Designing a minibinder against a Lactobacillaceae phage capsid protein

The target was a phage capsid protein from Lactobacillaceae, possibly a single domain of it.

Target sequence: MSEEPKNPETNPEGGKPSDEPVTFTDEQQAKIDELIGQQHAKWSKKLDQQQAEFKKQLADTQKQAEERAKMTAEQKAEADRKQREADMAKHDQELATQIQEYKTKSMLLDKGISPDMLPLVMGADEDSTSDNLELLQKYVDSQVQAATEKLLTGKQAVTTGNNNASPLEAGTDNPWSKDGWNLTKQTEIYNTDKEQAQQLIASAQPISQSFYVGK

Starting minibinder: SEAERARLEFKLEFYRKQLAALRNEIEEAEKEGSPDAREMIKFLEALAKKVEGRIAKVERELEEI

The predicted pose of the binder on its target:
């Protein structure tokens, strides 16, 4: 820790005593003039040094301010670039989702499954969508197998009729319609008469659903 | 990167909305109580479990960025 010198200036000599004996020898006067000149030179050097040091401090302060302003502008530009990059990535994902919607809808139709299942089985990418559709296919296969086994057992089966026939909403013959939606019936019809299933799908499914266009 | 964070945040929102939709469908099917509804619930629950796993995976990936 260094201490700055205290204000070192003793008051320069203001003047000669007015009432002193007045005679100096020529040598004394020359020494007085020499001492005055030495003091003047000493003060002039100090002023030059202080001015040079002040100019250096001012220049250093200006340099630091310029460097700080440059860093701030660079930080703003980088932040703006990152924001645009994120916005583009978001918009690319929205487009990819729309493409995935069309692909998933096509896969559902190929399997004879209502497009109304789309929001439940579509993944964020093709891999997760395929994984979900595999699970859906296993469920559908299980239901078809169960129905087939009932037919093969010939079951009127002494069962007294609580056959788990679905008590779903009466009133709709079209299992692809919103009001009559029934995945089990969709699969049964598609597996027995694909032409009828395709007509029922076309007559029941409005092409525009808000899910396809909404967030 | 900012692009990767944006992609993961999009996926996270997508899966959270999907999980909510699945839980709504399960709740509606529970109200019906038919045998067909019970089988549908098993399927929907299996889907919801997969979505929950995907959410957890995305959350871990976001923490690593």
């Amino acid at each position: 820790m260094s201490e700055e010198p205290k204000n070192p200036e003793t008051n320069p000599e203001g003047g000669k005593p007015s009432d002193e004996p007045v005679t100096f020898t020529d040598e004394q006067q020359a020494k007085i003039d020499e001492l005055i000149g030495q003091q003047h030179a000493k003060w002039s050097k100090k002023l030059d040094q202080q001015q040079a040091e002040f100019k250096k401090q001012l220049a250093d302060t200006q340099k630091q301010a310029e460097e700080r302003a440059k860093m701030t502008a660079e930080q703003k530009a980088e932040a703006d670039r990152k924001q645009r990059e994120a916005d583009m990535a978001k918009h690319d994902q929205e487009l990819a989702t729309q493409i995935q919607e069309y692909k998933t809808k096509s896969m559902l139709l190929d399997k004879g499954i209502s497009p109304d299942m789309l929001p439940l089985v579509m993944g964020a990418d093709e891999d997760s969508t395929s994984d979900n559709l595999e699970l859906l296919q296993k469920y559908v296969d299980s239901q078809v197998q169960a129905a087939t086994e009932k037919l093969l057992t010939g079951k009127q089966a002494v069962t007294t009729g609580n056959n788990n026939a679905s008590p779903l909403e009466a009133g709709t013959d079209n299992p692809w319609s919103k009001d009559g939606w029934n995945l089990t019936k969709q699969t049964e019809i598609y597996n027995t008469d694909k032409e009828q299933a395709q007509q029922l799908i076309a007559s029941a499914q409005p092409i525009s659903q808000s899910f396809y266009v909404g967030k | 990167s900012e692009a990767e964070r944006a992609r993961l945040e999009f996926k996270l929102e997508f899966y959270r909305k999907q999980l909510a939709a699945l839980r709504n469908e399960i709740e509606e099917a529970e109200k019906e109580g038919s045998p067909d509804a019970r089988e549908m619930i098993k399927f929907l629950e299996a889907l919801a479990k997969k979505v929950e796993g995907r959410i957890a995976k995305v959350e871990r990936e976001l923490e690593e960025i």

All structures here were modeled, and the effects on binding are computed estimates that no experiment has checked.

The first variant was R7N/M40V/L47Y. On the binder's first helix, Arg7 lay against target Gln93. On its second, Met40 grazed target Tyr139, Trp181 and Leu183, and Leu47 rested on target Asn132 and Leu135. Predicted affinity decreased sharply. No reliable binding arrangement emerged, so crowding by the larger Tyr47 was only a guess.

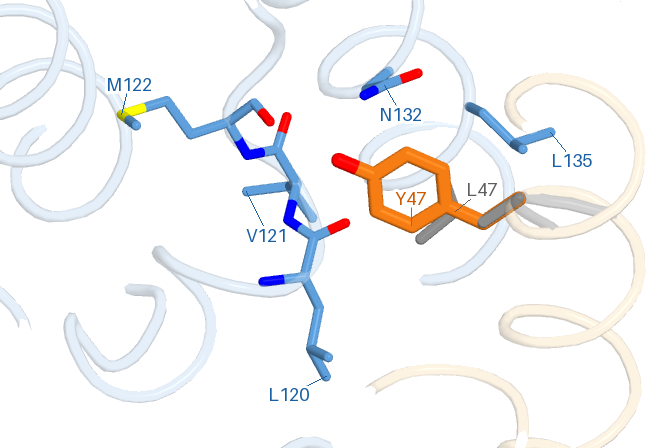
L47Y overlaid on the earlier pose near target Val121, Asn132 and Leu135, with the old side chain gray, the new one orange and target residues blue. In every panel, a dashed line is a polar contact in that particular model; some don't hold up in repeat predictions, and the text doesn't count them.

L44I/L47Y, also made from the starting design, paired the same replacement of Leu47 with a change at neighboring Leu44, which brushed target Leu120. It came out far behind in the prediction, again without a trustworthy placement. Since L44I was conservative, the shared tyrosine became the stronger suspect.

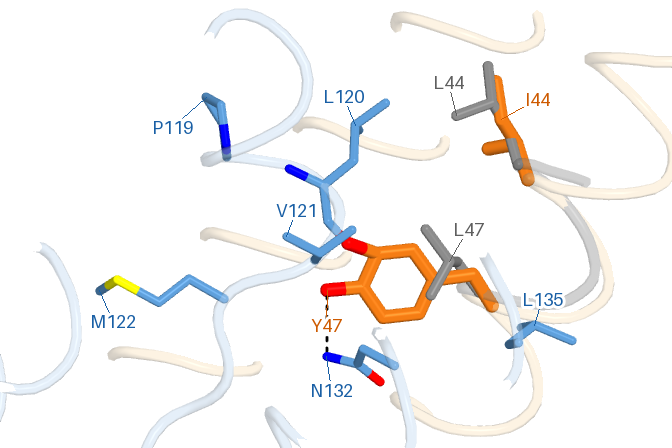
L47Y and L44I with target Leu120, Val121, Asn132 and Leu135.

F10N/Q18M/A21M altered the first helix. Phe10 had contacted target Gln93 and Glu94, Gln18 had hydrogen-bonded to the target backbone at Pro119, Leu120 and Met122, and Ala21 had skimmed target Leu120. The combination was predicted to be severely damaging. The model could not settle on a complex, but methionine cannot reproduce glutamine's amide hydrogen bonds, and losing the ring at 10 may have added to the cost.

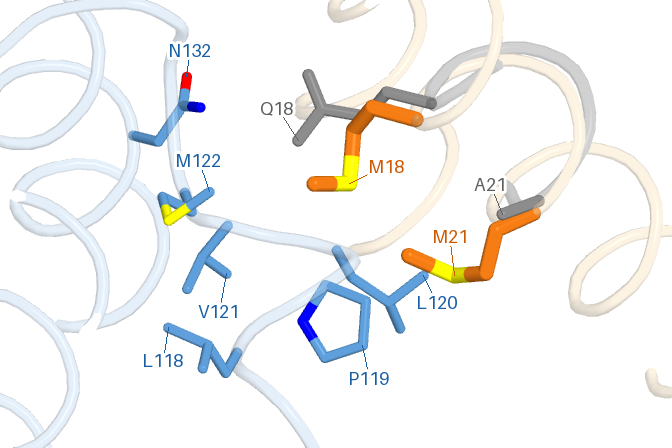
Q18M and A21M overlaid on the earlier pose beside target Pro119, Leu120 and Met122.

R7L/L47A/K50L replaced Arg7 and Leu47 along with second-helix Lys50, which touched target Leu135 and formed a salt bridge with target Asp131. Predicted affinity fell steeply, and the binder's position was too uncertain to read contacts from. Shrinking Leu47 plausibly removed useful hydrophobic surface, while leucine at 50 could not pair with an acid.

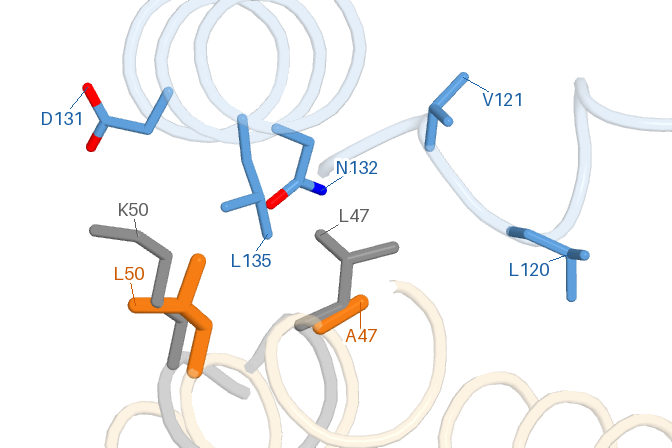
K50L and L47A with target Asp131, Asn132 and Leu135.

F10N/M40W/F43W changed Phe10, the loosely engaged Met40, and Phe43, which sat on the second helix against target Met117, Leu135, Leu136 and Tyr139. This variant finished far behind the starting design in the prediction. Trp40 reached target Met117, Leu136, Tyr139, Tyr212 and Val213, but Trp43 lost target Met117, Asn10 held no lasting contact, and the binder moved. Two bulky indoles may have displaced it, although F10N could also have been responsible.

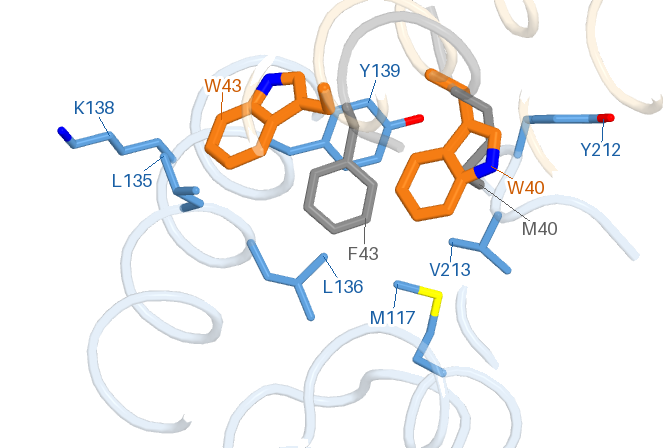
F43W and M40W among target Met117, Leu135, Leu136, Tyr139 and Tyr212.

F14W/E25A/M40F combined another change at Met40 with two on the first helix. Phe14 had lain along the target loop at Met122, Gly123 and Ala124, and Glu25 against target Leu120. Predicted affinity increased, and this became the working design. Trp14 kept the loop contacts, reached target Thr97 and added hydrogen bonds to the backbone of target Met122 and Gly123, which a phenyl ring cannot make. Phe40 nestled among target Met117, Tyr139, Phe211, Tyr212 and Val213, and Ala25 met target Leu120 without bringing a charge to it. Binder Leu47 also picked up target Val121, while Gln18 lost its bond to target Pro119. Each mutation could have helped, and their shares were not separated.

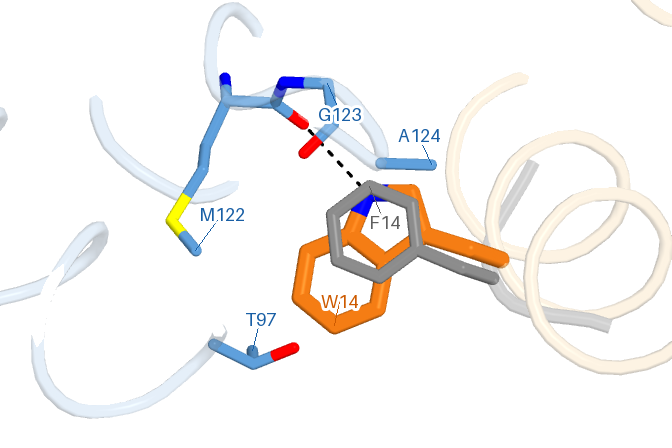
F14W with target Thr97, Met122, Gly123 and Ala124.

On that background, F10N/A37N replaced Phe10, still against target Gln93, and second-helix Ala37, which had no regular partner. The pair was predicted to be very damaging. Asn10 only grazed target Gln93, and Asn37 stayed unengaged. With F10N common to several large losses, the ring probably mattered, though asparagine's poor helix propensity could have hurt at either position.

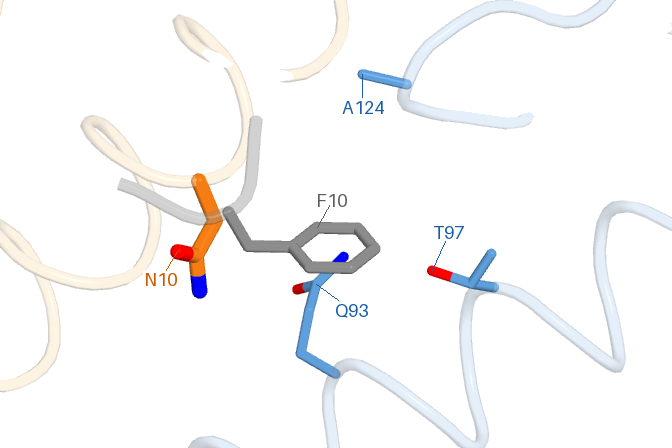
F10N with target Gln93, Thr97 and Ala124.

K11R/F43I changed Phe43 in its hydrophobic patch and first-helix Lys11, which touched target Ala124 and formed a salt bridge with target Asp125. Predicted affinity dropped substantially. Arg11 preserved both interactions, but Ile43 reached only target Leu136 and Tyr139. Binder Phe40 also lost target Tyr139, and Leu47 lost target Val121. The likelier cause was the smaller, branched isoleucine leaving the patch underfilled.

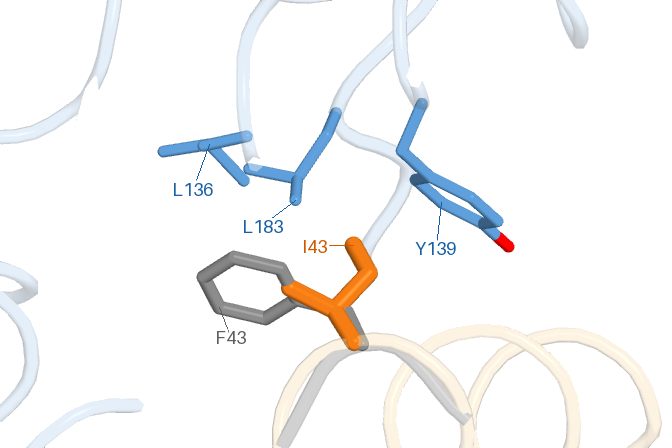
F43I with target Leu136, Tyr139 and Leu183, the old binder overlaid on the new pose.

In E2D/Y15W/F40W, the outgoing residues were Glu2, near the binder's N-terminus against target Lys82; first-helix Tyr15, which touched target Gly123 and Ala124 and hydrogen-bonded to target Ser128; and Phe40 in its largely aromatic cluster. The variant came out behind in the prediction. The shorter Asp2 scarcely reached target Lys82, Trp15 retained only target Ala124, and Trp40 traded target Phe211, Tyr212 and Val213 for Leu120. Binder Trp14 also lost its bond to target Gly123. The larger rings seemed to fit less well.

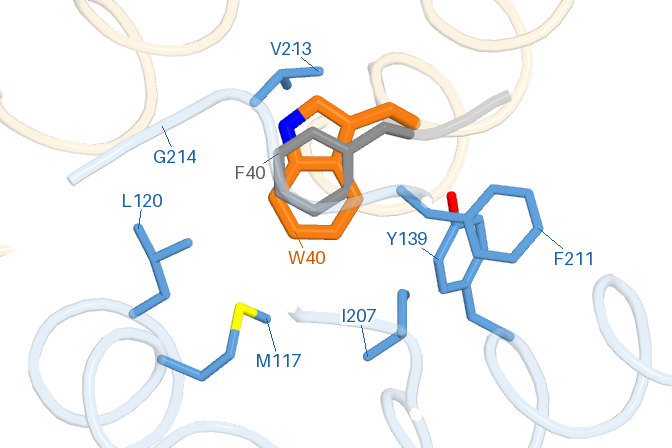
F40W with target Met117, Leu120, Tyr139, Phe211 and Val213.

K11H/L44K replaced the salt-bridging Lys11 and Leu44, at the fringe of target Leu120. Predicted affinity decreased. His11 still touched target Ala124 and Asp125 but made no salt bridge, as expected of a mostly neutral side chain. Lys44 merely brushed target Gly214 and Lys215, while binder Ala25 and Leu47 lost target Leu120 and Val121, respectively. Either the missing ion pair or the new charge near a hydrophobic surface could explain the decline.

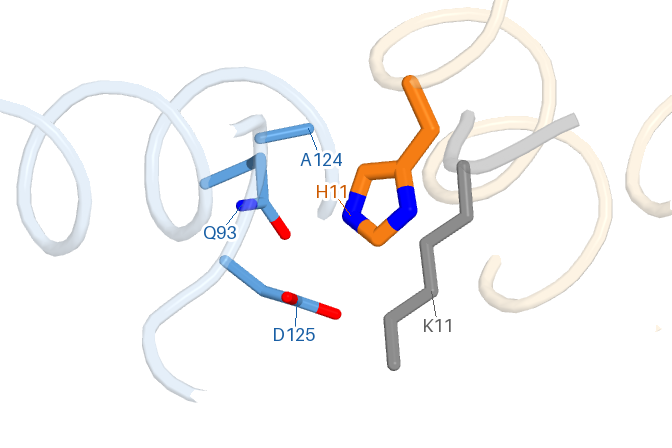
K11H with target Gln93, Ala124 and Asp125.

E39Q/F40M altered Glu39, which lightly touched target Tyr139 and Gln143, and returned the adjacent Phe40 to methionine. This was predicted to be damaging. Gln39 behaved much like the glutamate, whereas Met40 left the whole cluster and contacted only target Trp181. That suggested Phe40 had supplied part of the earlier gain.

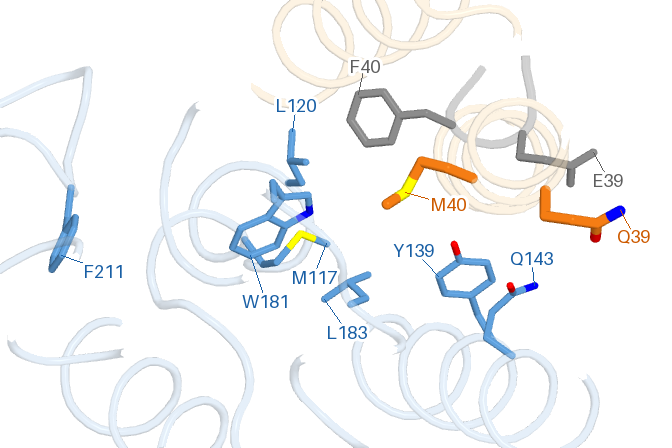
F40M and E39Q with target Met117, Tyr139, Gln143, Trp181 and Phe211.

W14Q/Y15F changed both aromatic residues lying along the target loop around Gly123 and Ala124. The pair was predicted to be tolerated, with no clear gain, so the working design was kept. Gln14 touched only target Ala124 and made neither backbone hydrogen bond. Phe15 covered target Gly123, Ala124 and Ser128 without needing a hydroxyl, and binder Ala21 gained target Pro119 while Gln18 lost its bond to target Met122. Either Trp14 mattered less than its contacts implied, or Phe15 offset its loss.

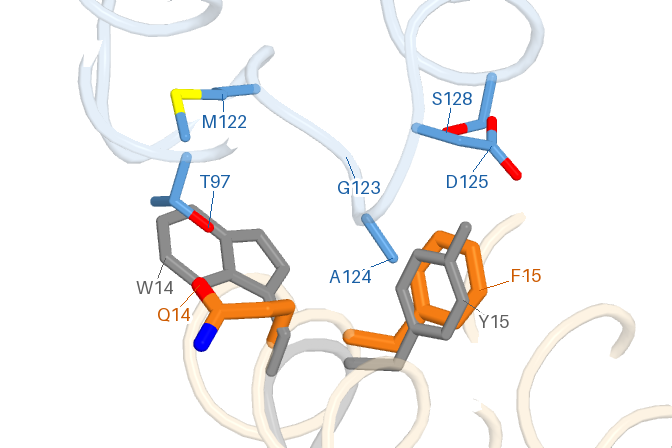
Y15F and W14Q with target Thr97, Gly123, Ala124 and Ser128.

A25M/D36A/A37W replaced Ala25, against target Leu120, Asp36, which skimmed target Tyr139 and Gln143 from the second helix, and the unengaged Ala37. It fell behind in the prediction. Met25 added target Ile207 and Phe211, Trp37 found target Lys178 and Trp181, and Ala36 had no consistent partner. However, the binder shifted, costing Trp14 its bond to target Gly123 and Leu47 its contact with target Val121. New contacts at the edge apparently came at the expense of the central fit.

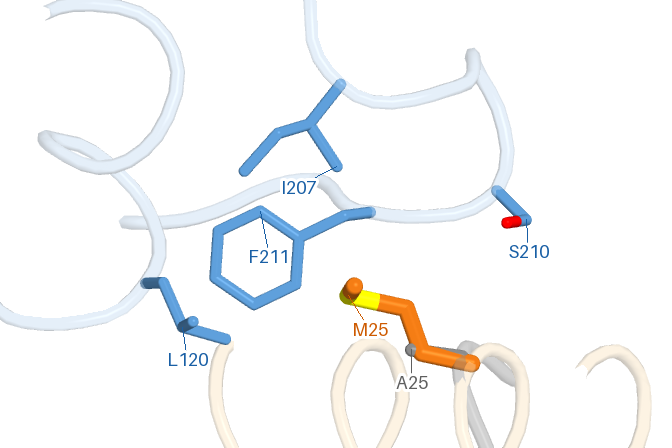
A25M with target Leu120, Ile207 and Phe211, the old binder overlaid on the new pose.

Y15R/A37V/R54E changed Tyr15, Ala37 and second-helix Arg54, which lay against target Ser128, formed a salt bridge with target Asp131 and hydrogen-bonded to target Asn132. Predicted affinity went down. Glu54 gave up all those interactions and just grazed target Ala124, Val37 stayed free, and Arg15 bonded to the target backbone at Met122 and Gly123. The binder repositioned, and its Lys11 lost the salt bridge to target Asp125. Placing an acid near the target's aspartates was a plausible cause.

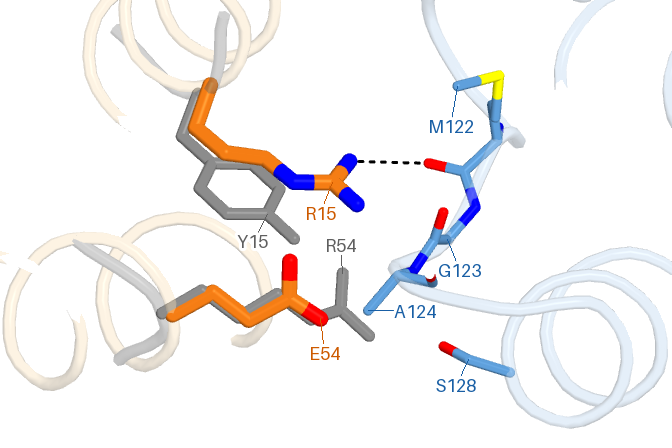
Y15R and R54E with target Met122, Gly123, Ala124 and Ser128, the old binder overlaid on the new pose.

F10Y/K50R changed Phe10, against target Gln93, and Lys50, which in the working design touched only target Leu135. Predicted affinity was essentially unchanged, and neither mutation was carried forward. Tyr10 contacted target Gln93 and Glu94 and hydrogen-bonded to target Thr97, while Arg50 kept target Leu135 and bonded to the backbone of target Asp131. The ring and the positive charge both survived, and the added bonds may simply have replaced bonds to water.

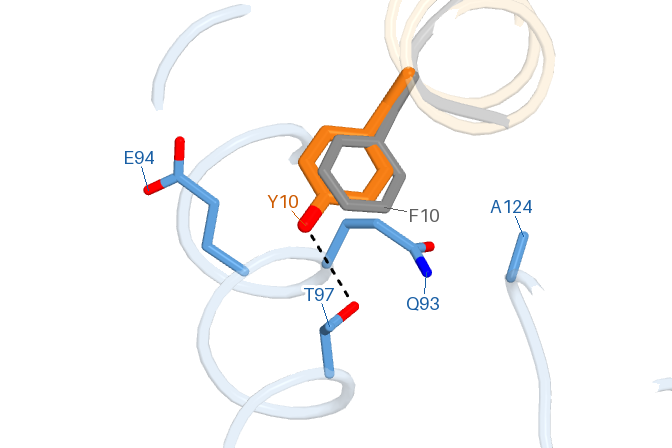
F10Y with target Gln93, Glu94, Thr97 and Ala124.

A6V/Y15F replaced Ala6, which touched target Ala86 from early in the first helix, and Tyr15, with its hydrogen bond to target Ser128. The combination was predicted to be advantageous and became the working design. Val6 spread across target Ala86, Ala89 and Lys90, and the backbone of binder Ala3 gained a hydrogen bond to target Glu85. Phe15 again covered target Gly123, Ala124 and Ser128, and Gln18 again lost its bond to target Met122. Valine's extra nonpolar surface probably suited this alanine-rich stretch of target helix, but Phe15 may have contributed too.

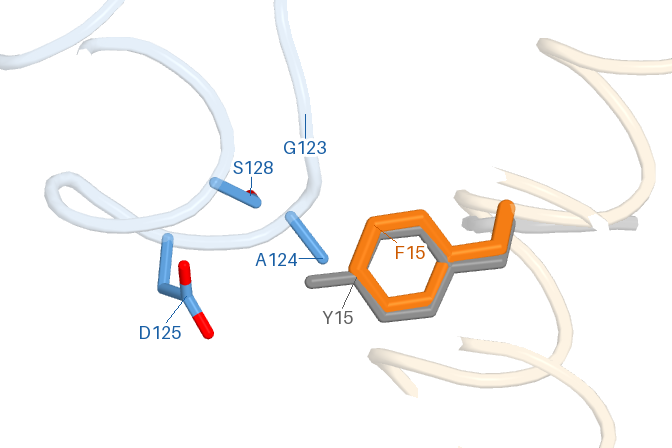
Y15F with target Gly123, Ala124, Asp125 and Ser128.

K17R/A25M/D36E, built on that design, changed first-helix Lys17, which had no persistent partner, Ala25, against target Leu120, and Asp36, just within reach of target Gln143. Predicted affinity decreased. Met25 touched only target Leu120, and Arg17 and Glu36 were unengaged. The binder moved, separating Phe10 from target Thr97 and Phe40 from target Met117 and breaking Trp14's bond to target Gly123. Both A25M variants had shifted, suggesting that the longer side chain pushed the binder aside, although both also changed Asp36.

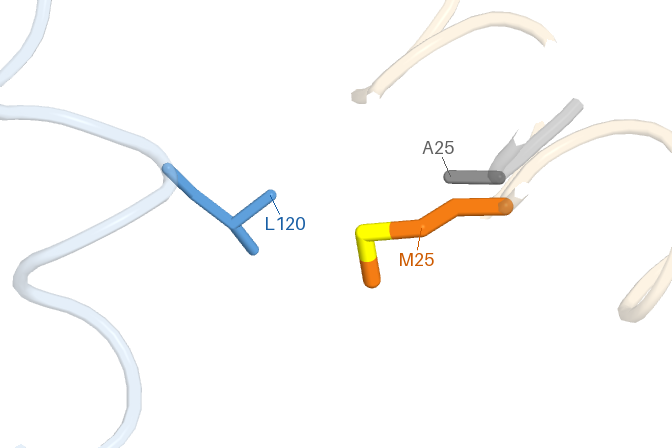
A25M with target Leu120.

K17R/R23Q changed two first-helix residues, neither in regular contact with the target. It came out level in the prediction and was not adopted. The new side chains also stayed clear, which made K17R an unlikely cause of the preceding loss.

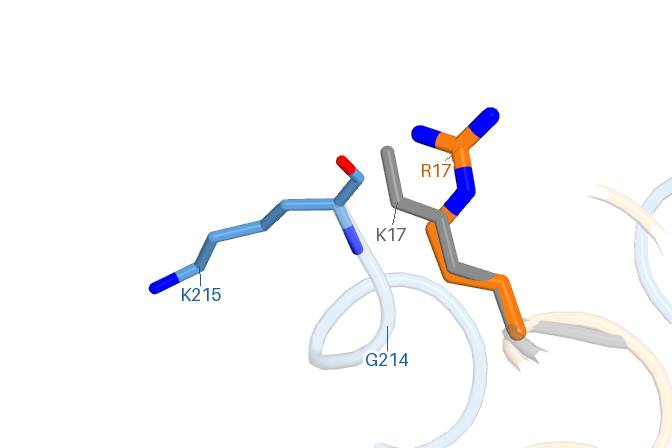
K17R with target Gly214 and Lys215, the old binder overlaid on the new pose.

The best design overall carried A6V/F14W/Y15F/E25A/M40F. It had higher predicted affinity than the starting design and a confidently modeled interface.

Final sequence: SEAERVRLEFKLEWFRKQLAALRNAIEEAEKEGSPDAREFIKFLEALAKKVEGRIAKVERELEEI

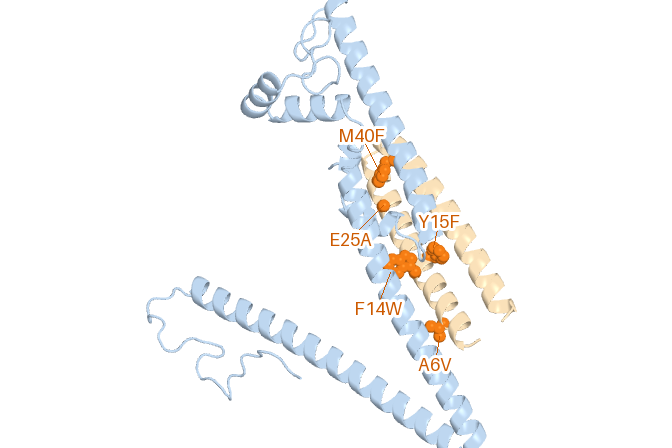
The final complex, with the target pale blue, the binder pale orange and side chains that differ from the start shown as orange spheres.

Since mutations always came in groups, the preferences at single positions remain inferences. On the binder's second helix, the predictions favored phenylalanine at 40 and 43 and leucine at 47, covering the hydrophobic surface of target Met117, Val121, Leu135, Leu136, Tyr139 and Tyr212. Variants with larger or smaller residues at these positions all fell behind. Lysine or arginine suited position 50, and Arg54 supplied the charge for target Asp131.

On the first helix, the predictions favored valine at 6 against target Ala86 and Ala89, an aromatic ring at 10 beside target Gln93, and a positive charge at 11 for target Asp125. Trp14 and Phe15 fitted the target's Met122 to Ala124 loop, though glutamine at 14 was tolerated alongside Phe15. Gln18 provided a hydrogen bond to the target backbone at Leu120, and Leu22 and a small Ala25 covered that residue's side chain. The modeled results argued against asparagine at 10, an acid at 54, and added bulk at the edges that moved the binder off these central contacts.